A binder for this site on a tyrosine-type recombinase/integrase from Enterobacterales has to cover a surface with little plain grease on it. The target presents strands with exposed backbone groups, several arginines and lysines, and loops in which polar and nonpolar side chains mingle. Covering a polar group strips away its water, and that cost must be repaid by hydrogen bonds, charge pairing or close packing.

Target sequence: MKLTDVAVRNAKPDKDNNKIKKLRDGKGLYLYVHPNGSKYWRFRKVINGKETTRALGIYPAVTLAQARNARDEYLASLAKGIDPLHTPKPQIVLFEDVAREWHSRKKGWSELHAQKVLKDLENHIFPILGKRPINEITTMDLLIPLRKMEDKGVLETASRNKQRMNAIMRYAG

Starting binder, a helical minibinder of 65 residues: SIIRRAYRAAEEALRRGDKRGIKAILDFLEDQLPRSRNDPALMRELNALINIAMEYDEELKRRQQ

Folding the sequences together gives this model.
Amino acid sequence: MKLTDVAVRNAKPDKDNNKIKKLRDGKGLYLYVHPNGSKYWRFRKVINGKETTRALGIYPAVTLAQARNARDEYLASLAKGIDPLHTPKPQIVLFEDVAREWHSRKKGWSELHAQKVLKDLENHIFPILGKRPINEITTMDLLIPLRKMEDKGVLETASRNKQRMNAIMRYAG
Amino acid sequence: SIIRRAYRAAEEALRRGDKRGIKAILDFLEDQLPRSRNDPALMRELNALINIAMEYDEELKRRQQ
Repeated sequence: MKLTDVAVRNAKPDKDNNKIKKLRDGKGLYLYVHPNGSKYWRFRKVINGKETTRALGIYPAVTLAQARNARDEYLASLAKGIDPLHTPKPQIVLFEDVAREWHSRKKGWSELHAQKVLKDLENHIFPILGKRPINEITTMDLLIPLRKMEDKGVLETASRNKQRMNAIMRYAG
Repeated sequence: SIIRRAYRAAEEALRRGDKRGIKAILDFLEDQLPRSRNDPALMRELNALINIAMEYDEELKRRQQ
């Protein structure tokens, strides 16, 4: 059963219920109504044998019409083998390549500092991420080498490398 | 920041296989949604974090099979 703009606008959480209310529009689109009063869009569907769940935005900034468009575009992209939220780009540009370019363009670093930065990346980051295509690296992938550094007790290096990885990803964008 | 801590907590919960931890992180992120009402940057960030936590929840379900 499809939602209406009136139903979405008037949707409220159930009284004395701490559970999320889930209202179906069809083709995998749901409006979630949180006990705190927030309303937000979710997509959920089994595609190619895998259950896929995605957040499509928050009502009213994302309207019913916009959520439906996002769902339809997402479904069309997935049918073509493209996930627009996590779609790997058809570029073969490795994280290591971008990181070395970023490092070579830095100005204002002493030679000793520049060498230390590169050595930290080579020792702690590149073994995990270096050969990954840069467009396939997610935010959660960045946490993997940080966790390993924290487990080794190199907390200051982990903090600095987090900033460097974020800068590298921004440079790639 | 609270957002950075949520990223760290989600990764740790995935590493430990902590399904309740992932659910708690999702609950926490959803509790922050009202703060994004007039903050498009926070809205995008919260939406992205929720997607990450849901991917981790899906991964933990696969590990149980």

At the outset, the binder's second helix meets target His34, Asn36, Tyr40 and Arg42. Its third helix runs along the target from Thr53 to Ile58 and also reaches His86. All structures and outcomes here come from computation, so they are plausible estimates rather than measurements.

## Variant 1: L14Y and I52T

With L14Y in the first helix and I52T in the third, predicted binding is stronger. Neither original side chain holds a steady contact. Now the binder's Tyr14 lies against target Lys89 and Pro90, and its Thr52 touches and hydrogen-bonds to target Thr87. The pose shifts, bringing binder Tyr56 onto Pro90 and binder Glu55 to the backbone of Thr87, though also near the like-charged target Asp83. Engaging this loop probably explains the gain, but the credit cannot be divided. Both replacements are carried forward.

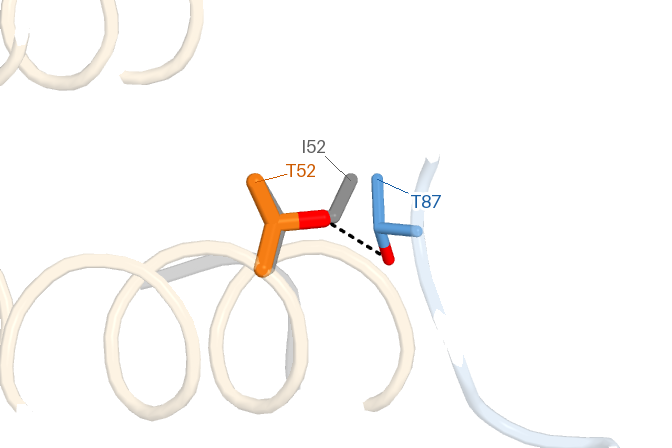
I52T beside target Thr87, with the old binder laid onto the new pose; in close-ups the old side chain is gray, the new one orange and the target blue. Only one of the repeated predictions is pictured each time, with dashes for its possible hydrogen bonds; the description keeps to bonds found in a majority of the models.

## Variant 2: E58Q

E58Q, in the third helix, ranks worse than the best design so far. Binder Glu58 forms a salt bridge with target Arg54 and a hydrogen bond to the backbone of target Thr53. Glutamine, similar in size but neutral, keeps neither and only grazes target Glu51. Some second-helix contacts also slip. In this setting, the charge seems to help hold the side chain against the strand.

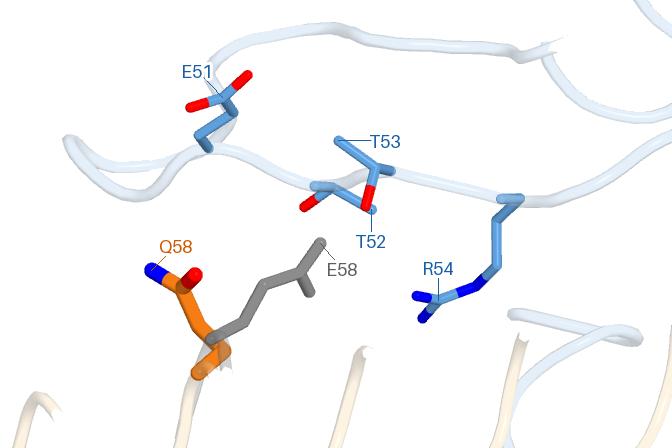
E58Q with target Glu51, Thr52, Thr53 and Arg54.

## Variant 3: Y56R

Y56R, also in the third helix, is expected to reduce affinity sharply. Binder Tyr56 rests on target Lys89 and Pro90, whereas the arginine variant cannot be placed reliably on the target. A flat ring suits proline and the hydrocarbon stem of lysine. Arginine plausibly gives up that fit while bringing positive charge close to the lysine.

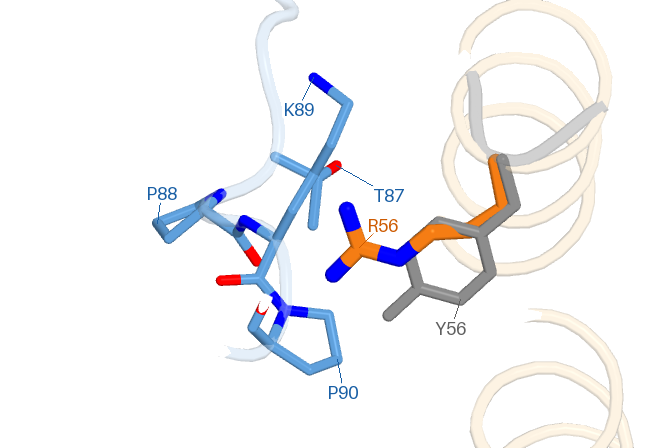
Y56R laid onto the earlier design's pose, with target Thr87, Pro88, Lys89 and Pro90.

## Variant 4: E58H

The E58H variant is inferior by the score. Histidine leans on target Thr53 but reproduces neither the glutamate's backbone hydrogen bond nor its salt bridge to target Arg54. As with glutamine, binder Leu33 loses touch with target Ser38 and Ile58. The added packing apparently does not repay these losses, and Glu58 stays.

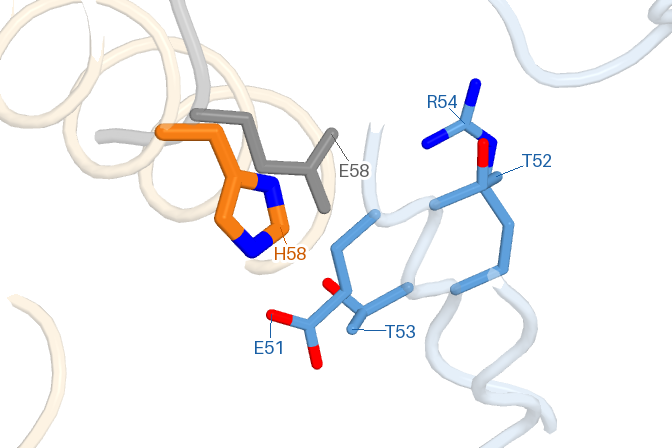
E58H with target Glu51, Thr52, Thr53 and Arg54.

## Variant 5: E11T and Y56F

Combining E11T with Y56F leaves predicted binding about the same. In the first helix, threonine gives up the contact that binder Glu11 makes with target Pro90. Phenylalanine covers target Lys89 and Pro90 just as tyrosine does, which suggests that the ring matters more than its hydroxyl. Neither replacement is kept.

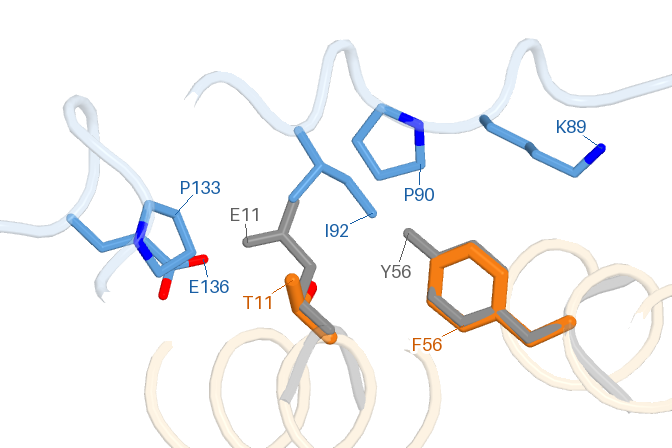
Y56F and E11T, with the old binder laid onto the new pose, near target Lys89, Pro90, Ile92, Pro133 and Glu136.

## Variant 6: I50A

Predicted binding is much weaker with I50A in the third helix. Binder Ile50 only brushes target Arg42 and Ala55, yet the alanine variant has no dependable docked arrangement. Those light contacts do not explain so large a loss. Isoleucine may support the binder's own helix packing, or fill space that a methyl group leaves empty.

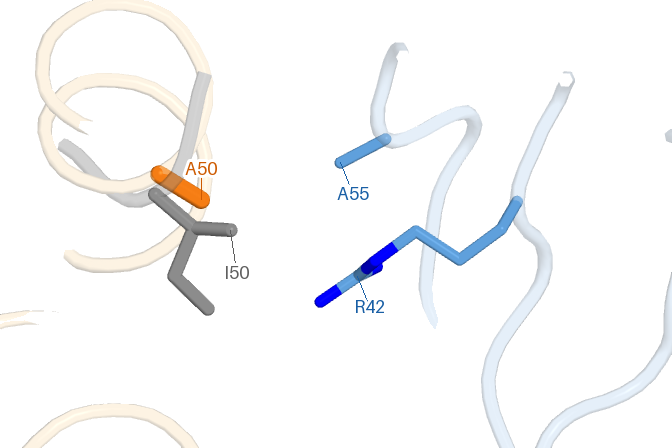
I50A laid onto the earlier design's pose, with target Arg42 and Ala55.

## Variant 7: E11M, P34S and E55F

Together, E11M, P34S and E55F rank far worse, and the complex becomes uncertain. Before the change, binder Glu11 touches target Pro90, and binder Pro34 touches target Asn36. Binder Glu55 does more, pairing with target Arg54 and hydrogen-bonding to His86 and the backbone of Thr87. Phenylalanine can make none of these polar bonds, so it is a likely culprit, although the other replacements may contribute.

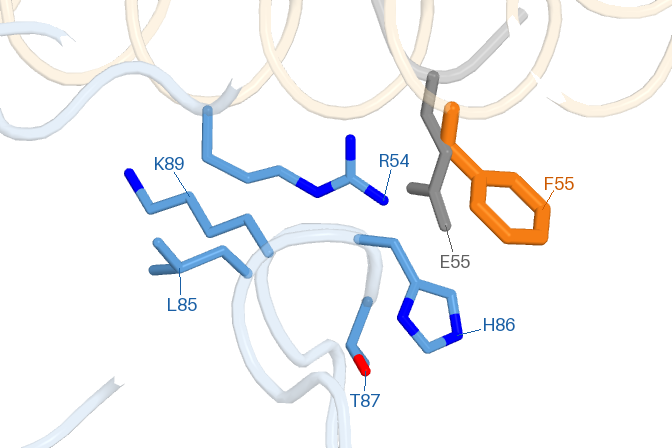
E55F with target Arg54, Leu85, His86, Thr87 and Lys89.

## Variant 8: R63L

R63L, near the binder's C-terminus, makes no real difference to the ranking. The long stem of Arg63 lies against target Ile92, which the shorter leucine hardly reaches. This peripheral contact appears to count for little, and the replacement is not adopted.

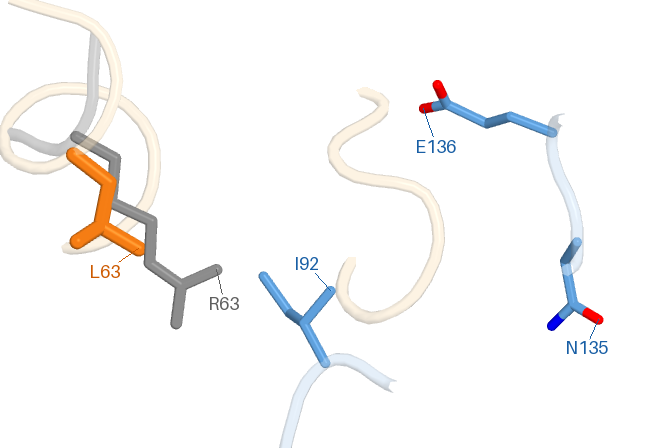
R63L with target Ile92, Asn135 and Glu136.

## Variant 9: E55N

On its own, E55N is expected to reduce affinity greatly. No trustworthy pose emerges once binder Glu55 is gone. Asparagine can still form hydrogen bonds, but it is neutral and one carbon shorter. Linking target Arg54, His86 and Thr87 probably takes the glutamate's reach, its charge or both, even with target Asp83 nearby.

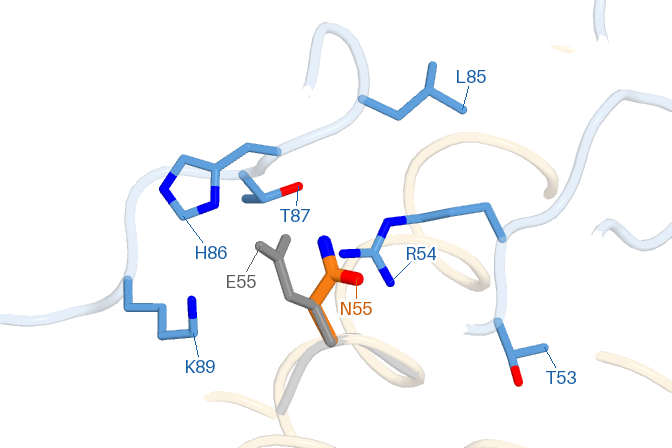
E55N laid onto the earlier design's pose, with target Thr53, Arg54, Leu85, His86, Thr87 and Lys89.

## Variant 10: R15L, M54L and E58Q

The combination of R15L, M54L and E58Q is superior by the score. In the first helix, Leu15 settles on target Pro90, which the arginine only skimmed. Binder Leu54 retains methionine's packing against target Arg42, Thr53 and Arg54, though not Ala55. Binder Gln58 lacks the salt bridge, but this time keeps the backbone hydrogen bond to target Thr53 and lies against target Thr52 and Thr53. Binder Glu55 also escapes its close approach to target Asp83.

Since E58Q alone ranks worse, the leucines may either outweigh its cost or change its surroundings. All three replacements enter the best design so far.

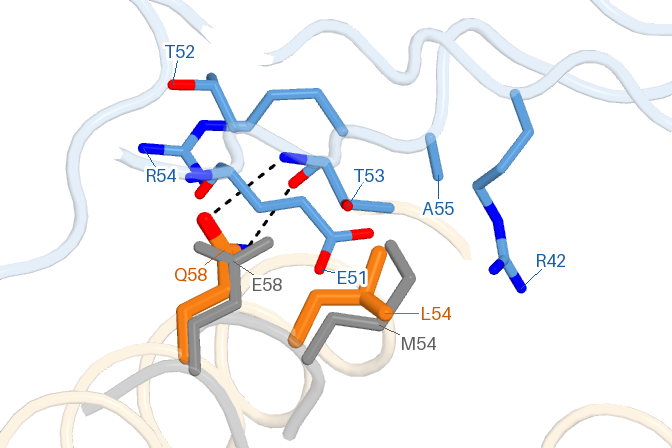
M54L and E58Q with target Arg42, Glu51, Thr52, Thr53, Arg54 and Ala55.

## Variant 11: A24R and L54Q

With A24R and L54Q, predicted binding is far weaker. Binder Ala24, in the second helix, has no lasting target contact, while binder Leu54 sits against target Arg42, Thr53 and Arg54. The variant finds no convincing pose. Arginines offer hydrocarbon stems as well as charges, and a polar amide may suit that surface less well than leucine or methionine. An effect of Arg24 cannot be excluded.

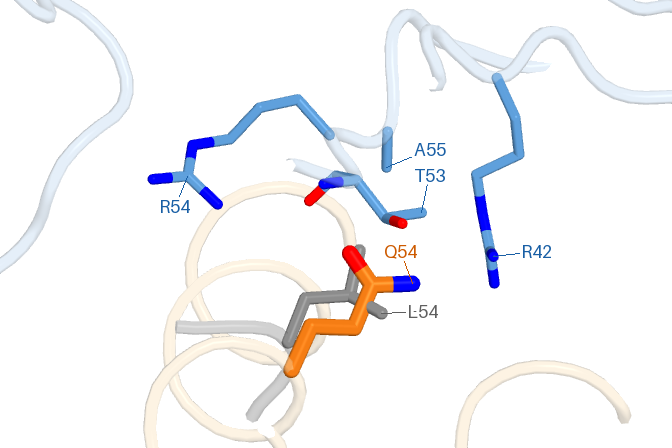
L54Q with target Arg42, Thr53, Arg54 and Ala55.

## Variant 12: N51R

N51R, in the middle of the third helix, ranks far worse. Binder Asn51 fits against target Ala55 and hydrogen-bonds to its backbone; with arginine, the binder's placement is unresolved. A short amide is well suited to an exposed strand edge. Arginine is probably too long here, and would add positive charge near target Arg54.

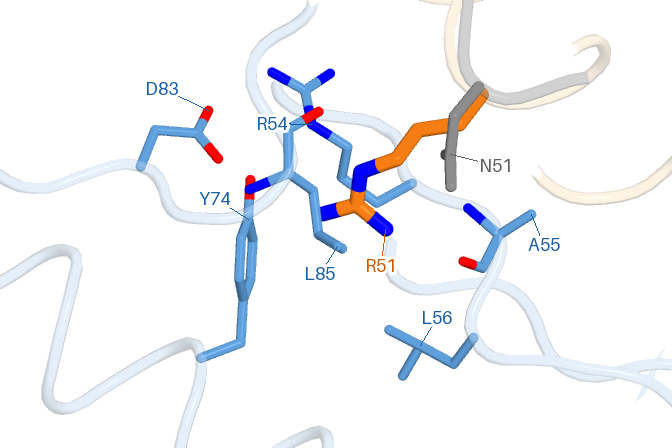
N51R laid onto the earlier design's pose, with target Arg54, Ala55, Leu56, Tyr74, Asp83 and Leu85.

## Variant 13: D18S, D31N and N51R

When D18S and D31N accompany N51R, the variant is far inferior by the score. Binder Asp18 lies in a loop without steady target contact, and binder Asp31 only just reaches target His34 and Asn36. Again there is no reliable complex. N51R alone suffices for such a loss, so we learn only that removing these acids does not rescue it.

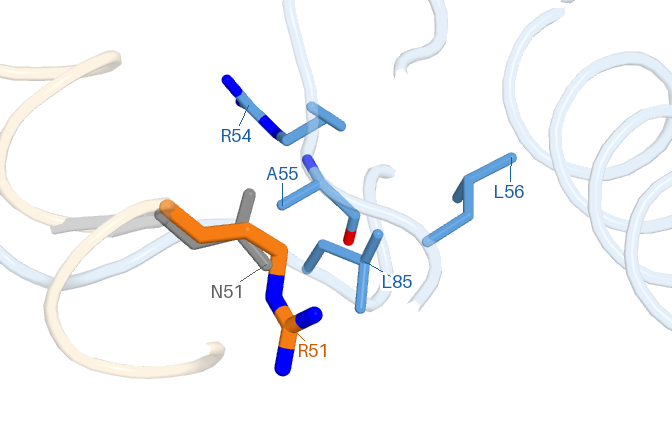
N51R laid onto the earlier design's pose, with target Arg54, Ala55, Leu56 and Leu85.

## Variant 14: N47Y and T52H

The third-helix pair N47Y and T52H is expected to reduce affinity severely. Binder Asn47 hydrogen-bonds to the backbone of target Ala55 and Gly57, and binder Thr52 touches target Thr87. With rings at both positions, no clear pose is found. Crowding is a reasonable explanation, but either replacement could be responsible.

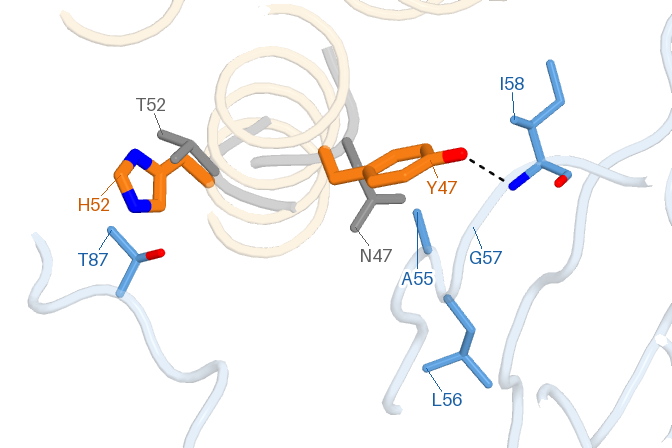
N47Y and T52H with target Ala55, Leu56, Gly57, Ile58 and Thr87.

## Variant 15: N47E and E55Q

Predicted binding is much weaker for N47E with E55Q, and the docking is again uncertain. Glutamate at binder position 47 cannot donate hydrogen bonds as asparagine does, and would put a charge against the target backbone. Glutamine at binder position 55 keeps the length of Glu55 but cannot form its salt bridge, now with target Lys89. The result fits a need for charge at 55 without isolating it.

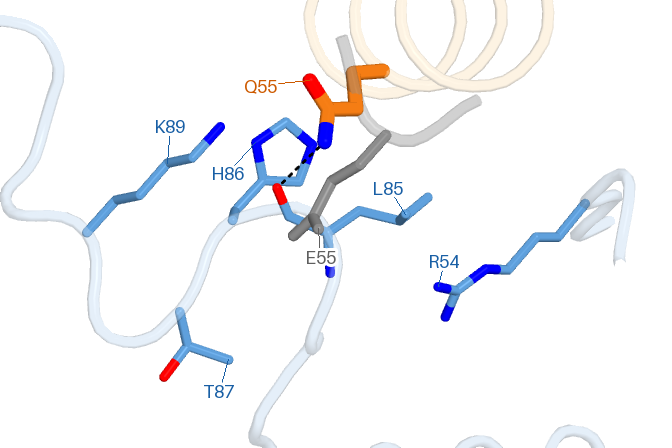
E55Q with target Arg54, Leu85, His86, Thr87 and Lys89.

## Variant 16: N47V

N47V is expected to enhance affinity. Valine gives up the asparagine's backbone hydrogen bonds and instead packs against target Ala55, Gly57 and Ile58. Binder Ile50 now meets target Tyr40, and binder Gln58 moves its backbone hydrogen bond from target Thr53 to Glu51. A compact nonpolar group seems to fit this patch better than an amide, whose hydrogen bonds may do little more than replace those made with water. Val47 is carried forward.

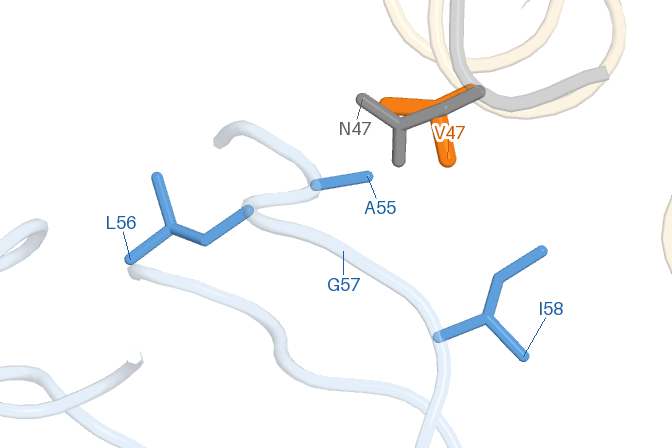
N47V with target Ala55, Leu56, Gly57 and Ile58.

## Variant 17: E11D, I22V and P34A

E11D, I22V and P34A together rank far worse. Binder Asp11 still touches target Pro90, and position 22 makes no steady target contact with either side chain. Binder Ala34 trades proline's contact with target Asn36 for packing on target His34 and a backbone hydrogen bond to Ser38. Meanwhile, binder Glu30 loses its bond to Asn36, and binder Val47 leaves target Ile58. The second helix may be seated differently, but these modest changes do not fully explain the drop or single out one replacement.

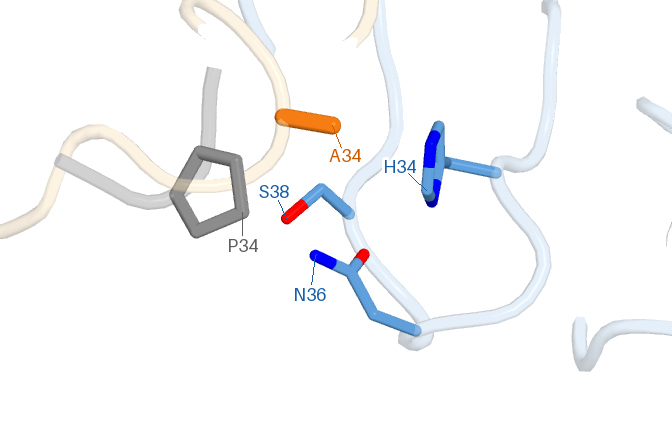
P34A, with the old binder laid onto the new pose, near target His34, Asn36 and Ser38.

## What the target asks of a binder

The best design overall is variant 16, carrying L14Y, R15L, N47V, I52T, M54L and E58Q. It ranks far better than the start, and its interface is predicted with confidence.

Final binder sequence: SIIRRAYRAAEEAYLRGDKRGIKAILDFLEDQLPRSRNDPALMRELVALINTALEYDQELKRRQQ

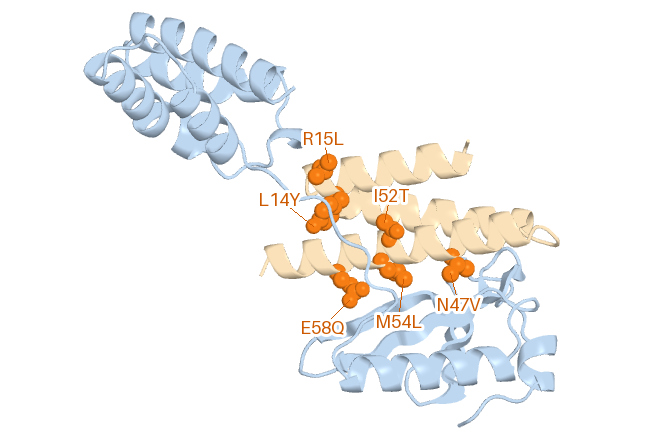
The whole final complex, with the target pale blue, the binder pale orange and side chains that differ from the start as orange spheres.

Along the target's strand, the predictions favor a closely fitted third helix: compact, nonpolar valine at binder position 47, isoleucine at 50, a short hydrogen-bonding amide at 51, and leucine or methionine at 54. They favor glutamate at 55, where it links target Arg54 to His86, Thr87 and Lys89. Position 58 depends on context, with glutamine favored only alongside Leu15 and Leu54.

Around target Lys89 and Pro90, the preferred designs offer rings and nonpolar surface through binder Tyr14, Leu15 and an aromatic residue at 56, while binder Thr52 is a small neighbor for target Thr87. In the second helix, Glu30 bonds to target Tyr40 and Arg42, with Leu33 and Pro34 packing nearby, although none of these is tested alone.

The predictions argue most clearly against arginine at binder positions 51 or 56, alanine at 50 and asparagine at 55. With less certainty, because the replacements come in combination, they also disfavor large rings at 47 or 52, charge at 47, a polar side chain at 54 and the loss of Pro34.